# Substitutions in a nanobody modelled against an Ideonella Hpt domain-containing protein

The target was an Hpt domain-containing protein from Ideonella, possibly one domain of a longer chain.

Target sequence: MRTEALAVLRSLDPAGGSMFVLRVLKTYLGSLDRYLPEILAARGRGDAAALRMVVHSLKSSSLQIGAEPFGQLCAEIERELVALGLDSPGMDQRLATLAVDAQGVRRRVEWTLAEEAAR

Starting nanobody (VHH): EVQLVESGGGLVQAGGSLRLFCAASGFNTDSDITAWLRQAPGKRREWVALIFGDPPLDYADSVKDRFTISRDNAKNTVSLQMNSLKPEDTAIYFCARMIIGYDALWGQGTQVTVSS

Computed backbone of the complex, before any changes:
Amino acid sequence: MRTEALAVLRSLDPAGGSMFVLRVLKTYLGSLDRYLPEILAARGRGDAAALRMVVHSLKSSSLQIGAEPFGQLCAEIERELVALGLDSPGMDQRLATLAVDAQGVRRRVEWTLAEEAAR
Amino acid sequence: EVQLVESGGGLVQAGGSLRLFCAASGFNTDSDITAWLRQAPGKRREWVALIFGDPPLDYADSVKDRFTISRDNAKNTVSLQMNSLKPEDTAIYFCARMIIGYDALWGQGTQVTVSS
Repeated sequence: MRTEALAVLRSLDPAGGSMFVLRVLKTYLGSLDRYLPEILAARGRGDAAALRMVVHSLKSSSLQIGAEPFGQLCAEIERELVALGLDSPGMDQRLATLAVDAQGVRRRVEWTLAEEAAR
Repeated sequence: EVQLVESGGGLVQAGGSLRLFCAASGFNTDSDITAWLRQAPGKRREWVALIFGDPPLDYADSVKDRFTISRDNAKNTVSLQMNSLKPEDTAIYFCARMIIGYDALWGQGTQVTVSS
């Protein structure tokens, strides 16, 4: 997680503490719980538009909290979906990689939450 | 020049509704976090609601189920629908946007006054 992103989030905390950062990170974790199943569902339906929307949202939220490698993976997948749709070569493998990498991001965010709560 | 402008504030009776808008100019991104905060007379500024993209979103407990935050990416605006307003909702409401690599941006605030 990039220190720069956390510093910006802290700057908005009304009490100068960690409450806002904790809210943002917890909201992000909830979004992973909602979006990862929707990726599978949208792919199963052949719904490229829904898949693009979910991947776009993951890209945006991940970059904002400083999960830059995962955000970049989402950006690559989004571009491939826009250009080639579900027929993009290797898309199933790309989505599987996204699901695996999302678990790594979850662990890092959970760790960051614990650190921020102890500040 | 990069600016945030809040609008939609005013005077309303308890139980009424208002819709606030936060418009951005001078930059365009769909990866920022937008938050609404408020400051009542004599009190600390408190956060009210936040939204990433399309969601995720969250609310302060005191406004949950009464307020709705939403984003219109085509117009680069974020809005706050405030229903069932109470006198304790009286405050100056601010929007803030956070972009990696930049300081947080704040609007000037819009006054909301709820009379009993």

Numbering runs sequentially along each chain rather than by an antibody scheme. All structures, and all judgments of whether binding rose, fell or held steady, came from computation rather than experiment.

The starting binder lay against a largely helical surface. In CDR1, D30 hydrogen-bonded to target H56, I33 met target Q64, and A35 met target F20. In CDR2, F52 rested on target V24, Y28, S61 and I65, while D58 formed a salt bridge with target R23. CDR3 reached target A5, V8, L9 and L12, with framework residues covering the adjacent patch. Each trial modified the running best, and all substitutions are in the binder.

## Trial 1: S31L, L50H, F52N

S31->L, L50->H and F52->N together lowered predicted affinity. Binder L31 gained packing on target S60 and L63, and H50 hydrogen-bonded to target T27. However, N52 gave up the phenylalanine's packing for a backbone hydrogen bond to target Q64. Placing polar groups on this largely nonpolar patch may have outweighed the gains.

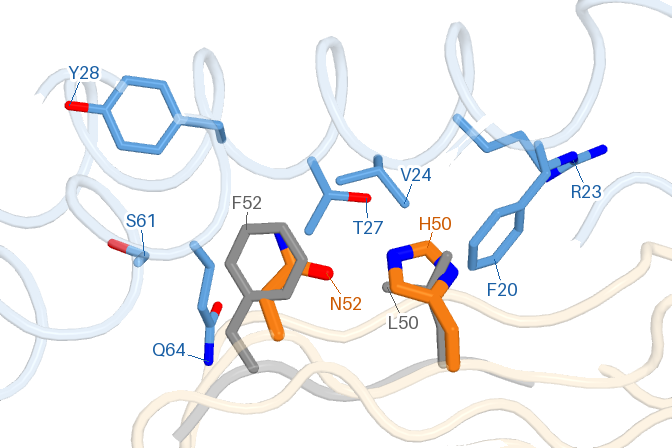
F52->N and L50->H near target F20, T27 and Y28, with old side chains gray, new ones orange and target residues blue. Dashes in these pictures mark polar contacts in a single prediction; the text goes by what most predictions agree on, which may be fewer bonds.

## Trial 2: I33T, D54G, I99Q

I33->T, D54->G and I99->Q were predicted to be tolerated. T33 added a hydrogen bond to target Q64, the G54 backbone bonded to target S60, and Q99 stayed peripheral. Binder D30 lost its bond to target H56, possibly offsetting these additions. The starting design was retained.

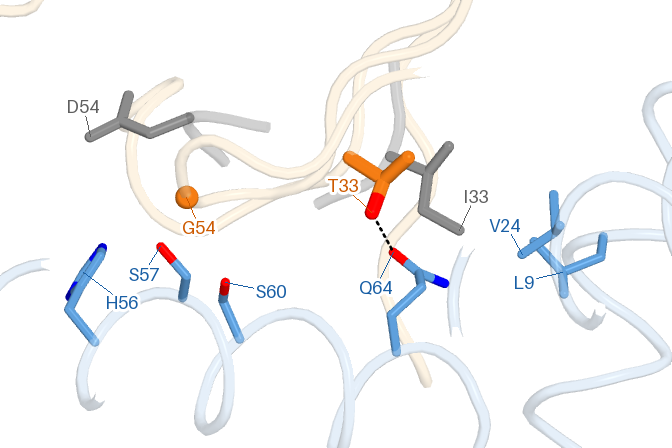
I33->T and D54->G with target S57, S60 and Q64.

## Trial 3: I33L

With I33->L alone, the design was predicted to bind more tightly and became the running best. Isoleucine had packed only on target Q64, whereas leucine reached target F20 and V24 and made a backbone hydrogen bond to Q64. Branching farther from the backbone probably let it fit this hydrophobic patch better.

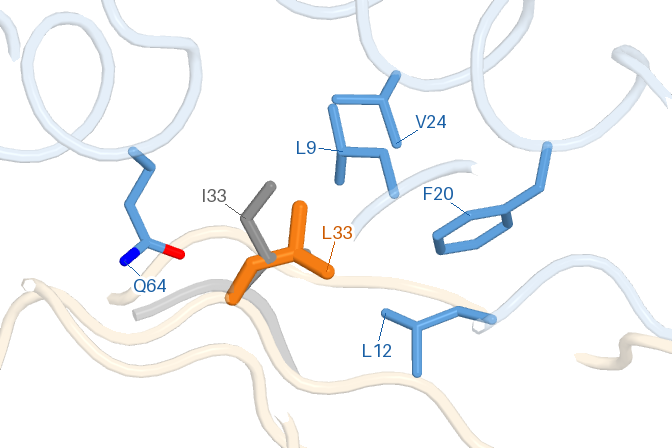
I33->L with target F20, V24 and Q64.

## Trial 4: D32Y, L57A, D103S

D32->Y, L57->A and D103->S left predicted affinity essentially unchanged and were not kept. The original residues only grazed target Q64, T27 and V8, respectively, and their replacements engaged no further, consistent with positions on the interface rim.

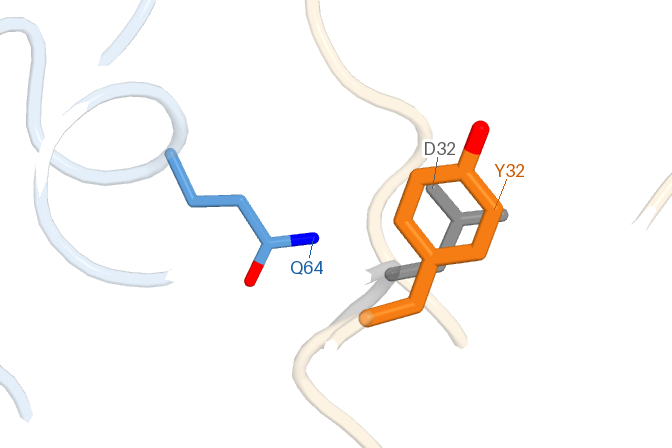
D32->Y beside target Q64.

## Trial 5: D58N, A96S, I99Y

Predicted affinity was much lower after D58->N, A96->S and I99->Y. Neutral N58 exchanged the salt bridge with target R23 for a hydrogen bond to target T27, and binder Y59 also lost its backbone bond to R23. Because S96 and Y99 made little contact, the missing charge pair was the likeliest cause, though it was not tested alone.

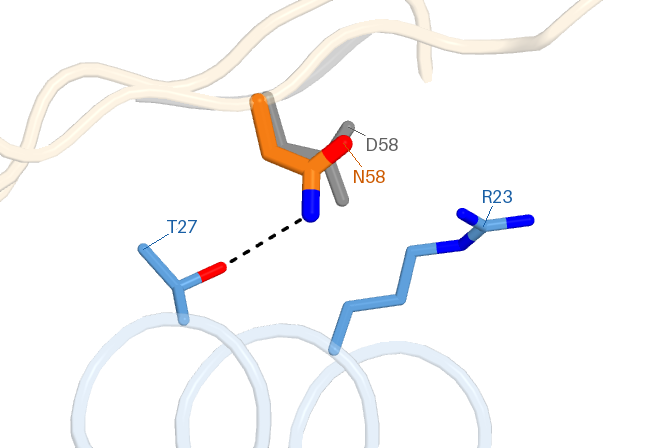
D58->N with target R23 and T27.

## Trial 6: M98G, I99T, A104L

The combination of M98->G, I99->T and A104->L was predicted to be damaging. Glycine removed the methionine's packing on target A5, V8 and L9, and binder L33 lost contact with target F20. New packing by L104 on target V8 and L12, and a backbone bond from T99 to target Q64, apparently did not compensate.

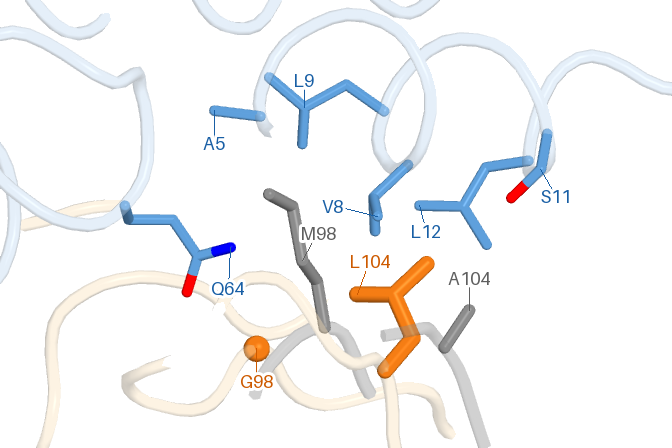
M98->G and A104->L with target A5, V8, L9 and L12.

## Trial 7: D30S, D54M, D103E

Predicted affinity held steady with D30->S, D54->M and D103->E, and the running best stood. S30 lost the hydrogen bond to target H56, M54 gained packing on target M53 and S57, and E103 remained marginal. The loss and gain may have cancelled, or both may have mattered little.

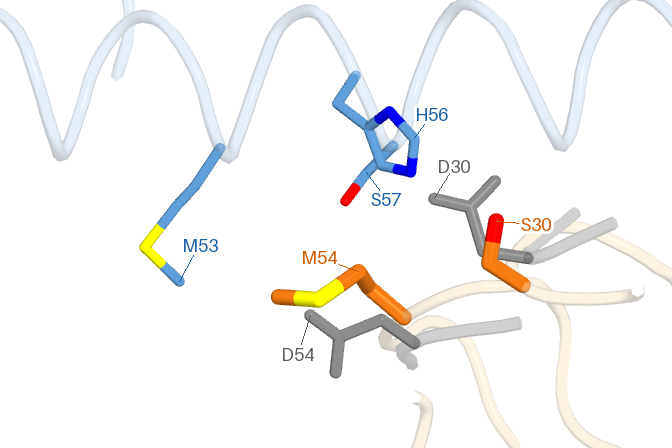
D54->M and D30->S with target M53, H56 and S57.

## Trial 8: D54M, P56F, L57A

D54->M, P56->F and L57->A were predicted to be advantageous, and all three were carried forward. Proline had touched target T27 and S31, while F56 spread over target S31, R34 and Y35, a surface suited to an aromatic ring. The M54 backbone bonded to target Y35 and S57, and A57 made no lasting contact. The substitutions at 54 and 57 had appeared in earlier neutral combinations, which suggested, without proving, that F56 mattered most.

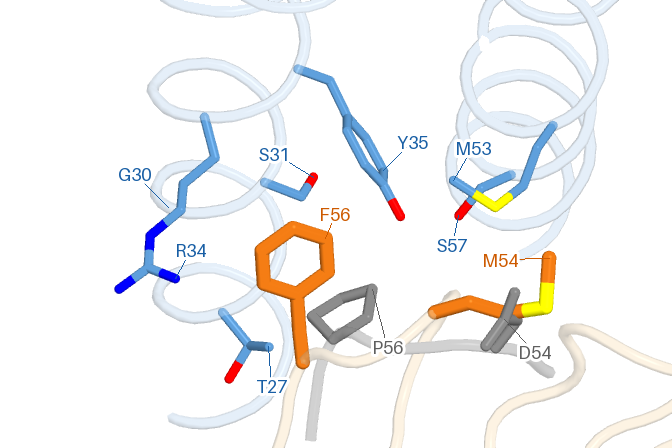
P56->F and D54->M with target S31, R34, Y35 and S57.

## Trial 9: L33P

The L33->P variant was predicted to bind far more weakly. Proline touched target Q64 but lost leucine's backbone hydrogen bond to it, along with the packing on target F20 and V24. Its rigid ring may also have distorted CDR1, since neighbouring D32 lost its own bond to target Q64.

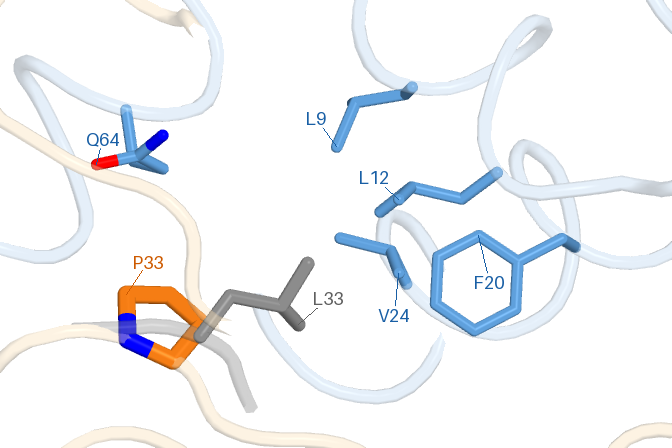
L33->P with target F20, V24 and Q64.

## Trial 10: D32N, M98V

D32->N with M98->V was predicted to be tolerated but was not adopted. N32 dropped a hydrogen bond to target Q64, and V98 kept only the target V8 contact from methionine's broader set. A small hydrophobic side chain therefore seemed sufficient at 98.

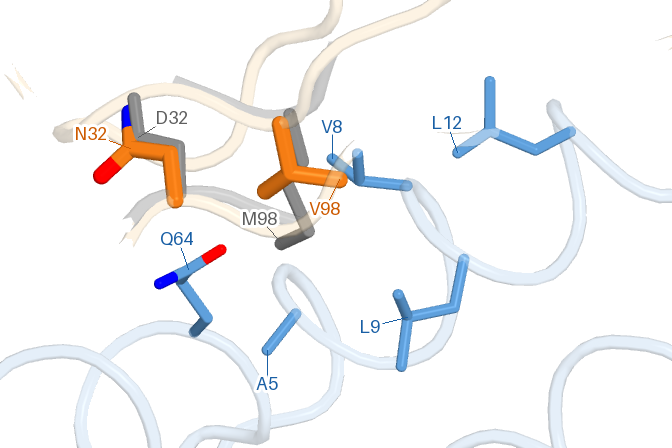
M98->V and D32->N with target V8, L9 and Q64.

## Trial 11: F56Y, Y102V

Predicted affinity fell with F56->Y and Y102->V. Binder Y56 kept target R34 and gained T27, but left target S31 and Y35. Binder Y102 had packed on target R2, E4 and A5 and hydrogen-bonded to target E68 and the L63 backbone, none of which valine reproduced. Either loss could have been responsible.

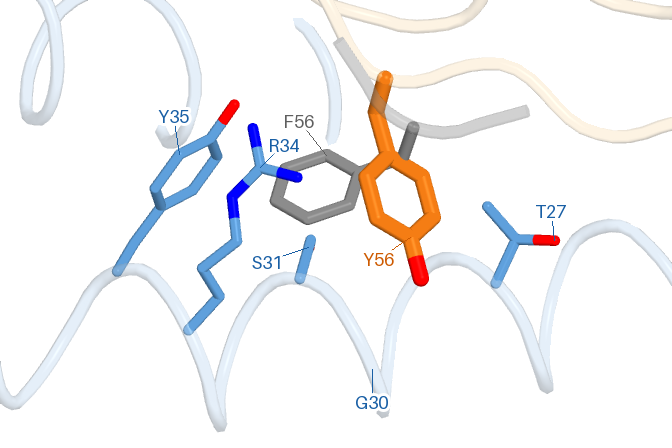
F56->Y with target T27, S31, R34 and Y35.

## Trial 12: M98N

On its own, M98->N was predicted to be damaging. Asparagine preserved the backbone bond to target Q64 but lost the packing on target A5, V8 and L9. Since the similarly sized valine had been tolerated, polarity was a more plausible explanation than shortness.

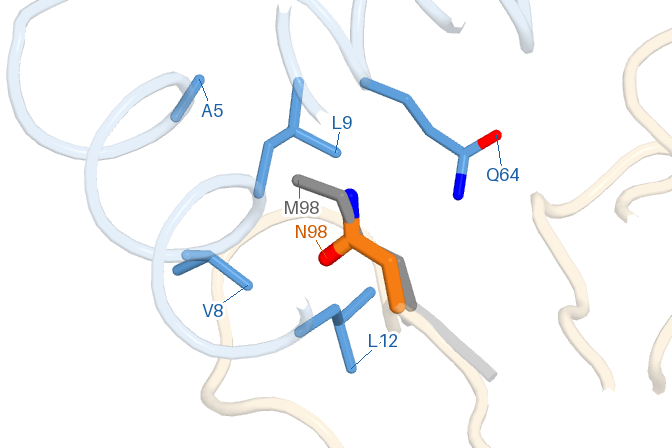
M98->N with target A5, V8, L9 and Q64.

## Trial 13: A35G, F52Y, G53H

A35->G, F52->Y and G53->H gave much lower predicted affinity. Binder A35 had rested on target F20, F52 had been closely surrounded, and G53 had skimmed target S57. The variant could not be placed reliably on the target, so contacts offered no explanation, although crowding from the added hydroxyl and imidazole was conceivable.

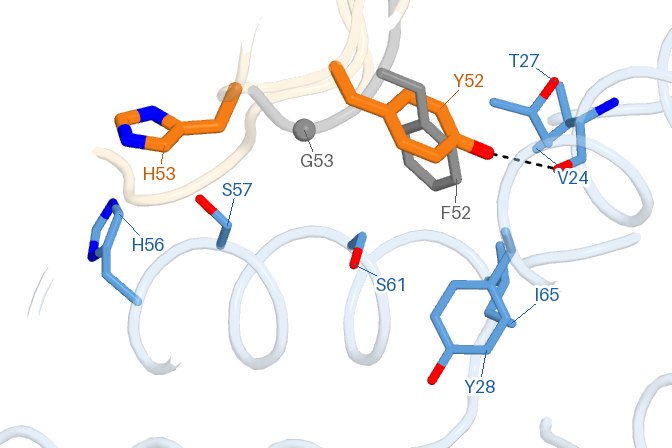
F52->Y and G53->H with target Y28, S57, S61 and I65.

## Trial 14: F52L, M98V

Predicted affinity was higher with F52->L and M98->V, giving a new running best. L52 retained target T27, Y28 and S61 but released V24, Q64 and I65, while binder L50 gained target V24 and T27. V98 packed on target V8 and L12 and kept the backbone bond to Q64. Smaller hydrophobic residues may have let the surfaces settle together, although neither substitution was isolated.

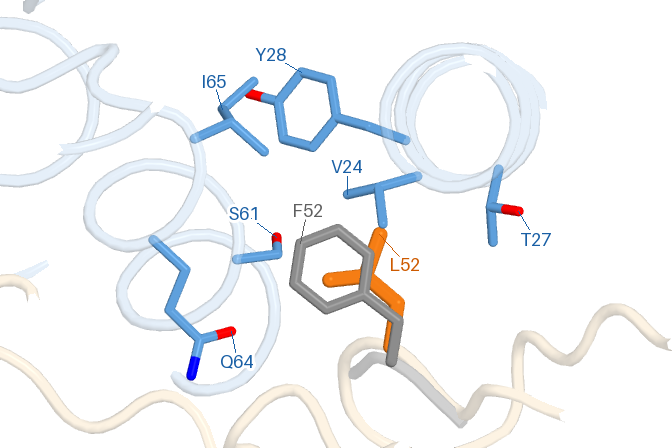
F52->L with target V24, T27, Y28 and S61.

## Trial 15: D30G, A35D, V98Y

A design carrying D30->G, A35->D and V98->Y was predicted to bind more weakly. G30 abandoned target H56, and D35 placed a charge against target F20, which was probably costly. Y98 still touched target V8 but lost target L12 and the backbone bond to Q64.

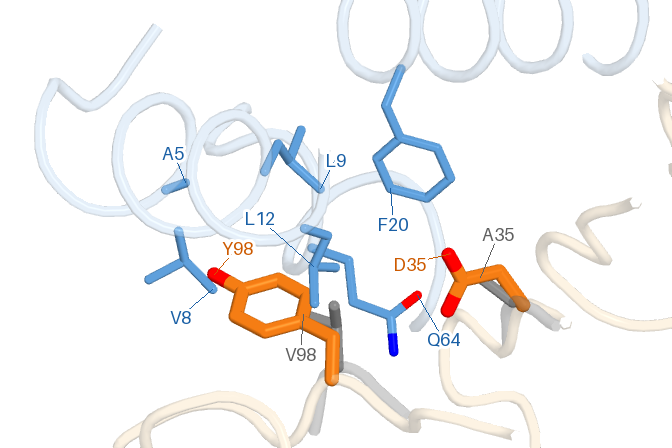
V98->Y and A35->D with target V8, L12, F20 and Q64.

## Trial 16: S31D, I99N, I100L

S31->D, I99->N and I100->L raised predicted affinity and were retained. Binder D31 replaced serine's hydrogen bonds to target H56 and S60 with packing on S60, and N99 only brushed target Q64. L100 added target Q64 to its L63 contact, while binder A96 and Y102 gained target L12 and V8, respectively. Closer CDR3 packing may explain the improvement, but individual contributions were unresolved.

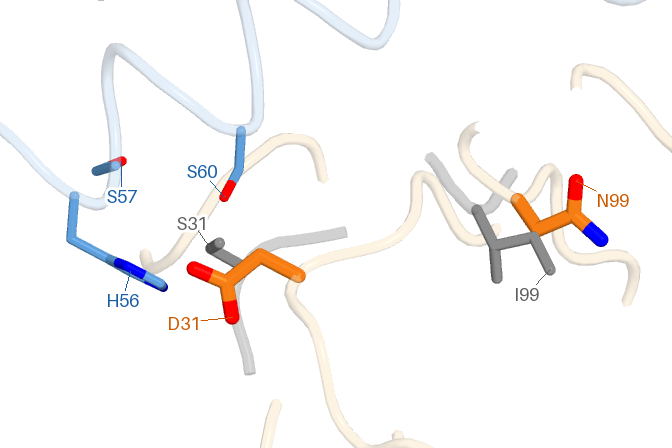
S31->D and I99->N with target H56, S57 and S60.

## Final design and target preferences

The design from trial 16 was the overall best, with a confidently modelled interface and much higher predicted affinity than the start.

Final sequence: EVQLVESGGGLVQAGGSLRLFCAASGFNTDDDLTAWLRQAPGKRREWVALILGMPFADYADSVKDRFTISRDNAKNTVSLQMNSLKPEDTAIYFCARVNLGYDALWGQGTQVTVSS

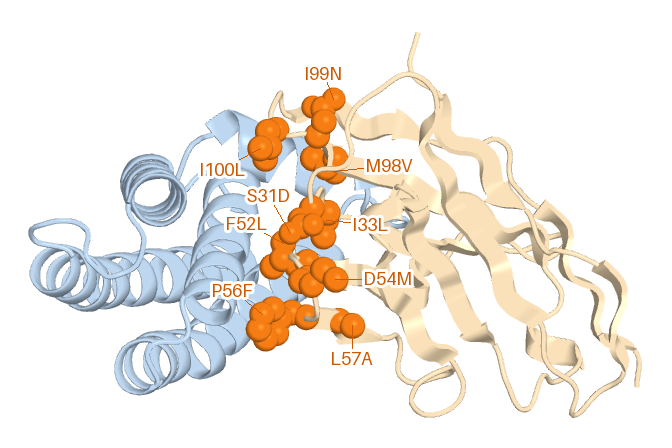
The final complex, with the target pale blue, the binder pale orange and side chains that differ from the start as orange spheres.

The predictions favored hydrophobic coverage of target F20, V24 and Y28, supplied by binder L33, A35, W47, L50 and L52. Leucine at 33 had the most direct support. Methionine or valine at 98 suited the patch around target V8, and the backbones at 33 and 98 both bonded to target Q64. On evidence from combined substitutions, the predictions also favored aspartate at 58 opposite target R23, phenylalanine at 56 against target R34 and Y35, and tyrosine at 102 against the target's N-terminal residues.

Proline at 33 and asparagine at 98 were disfavored individually. Designs with polar groups at 35, 50 or 52, glycine or tyrosine at 98, or no charge at 58 also had lower predicted affinity, always alongside other changes. Binder positions 32, 54, 57, 99 and 103 appeared more permissive.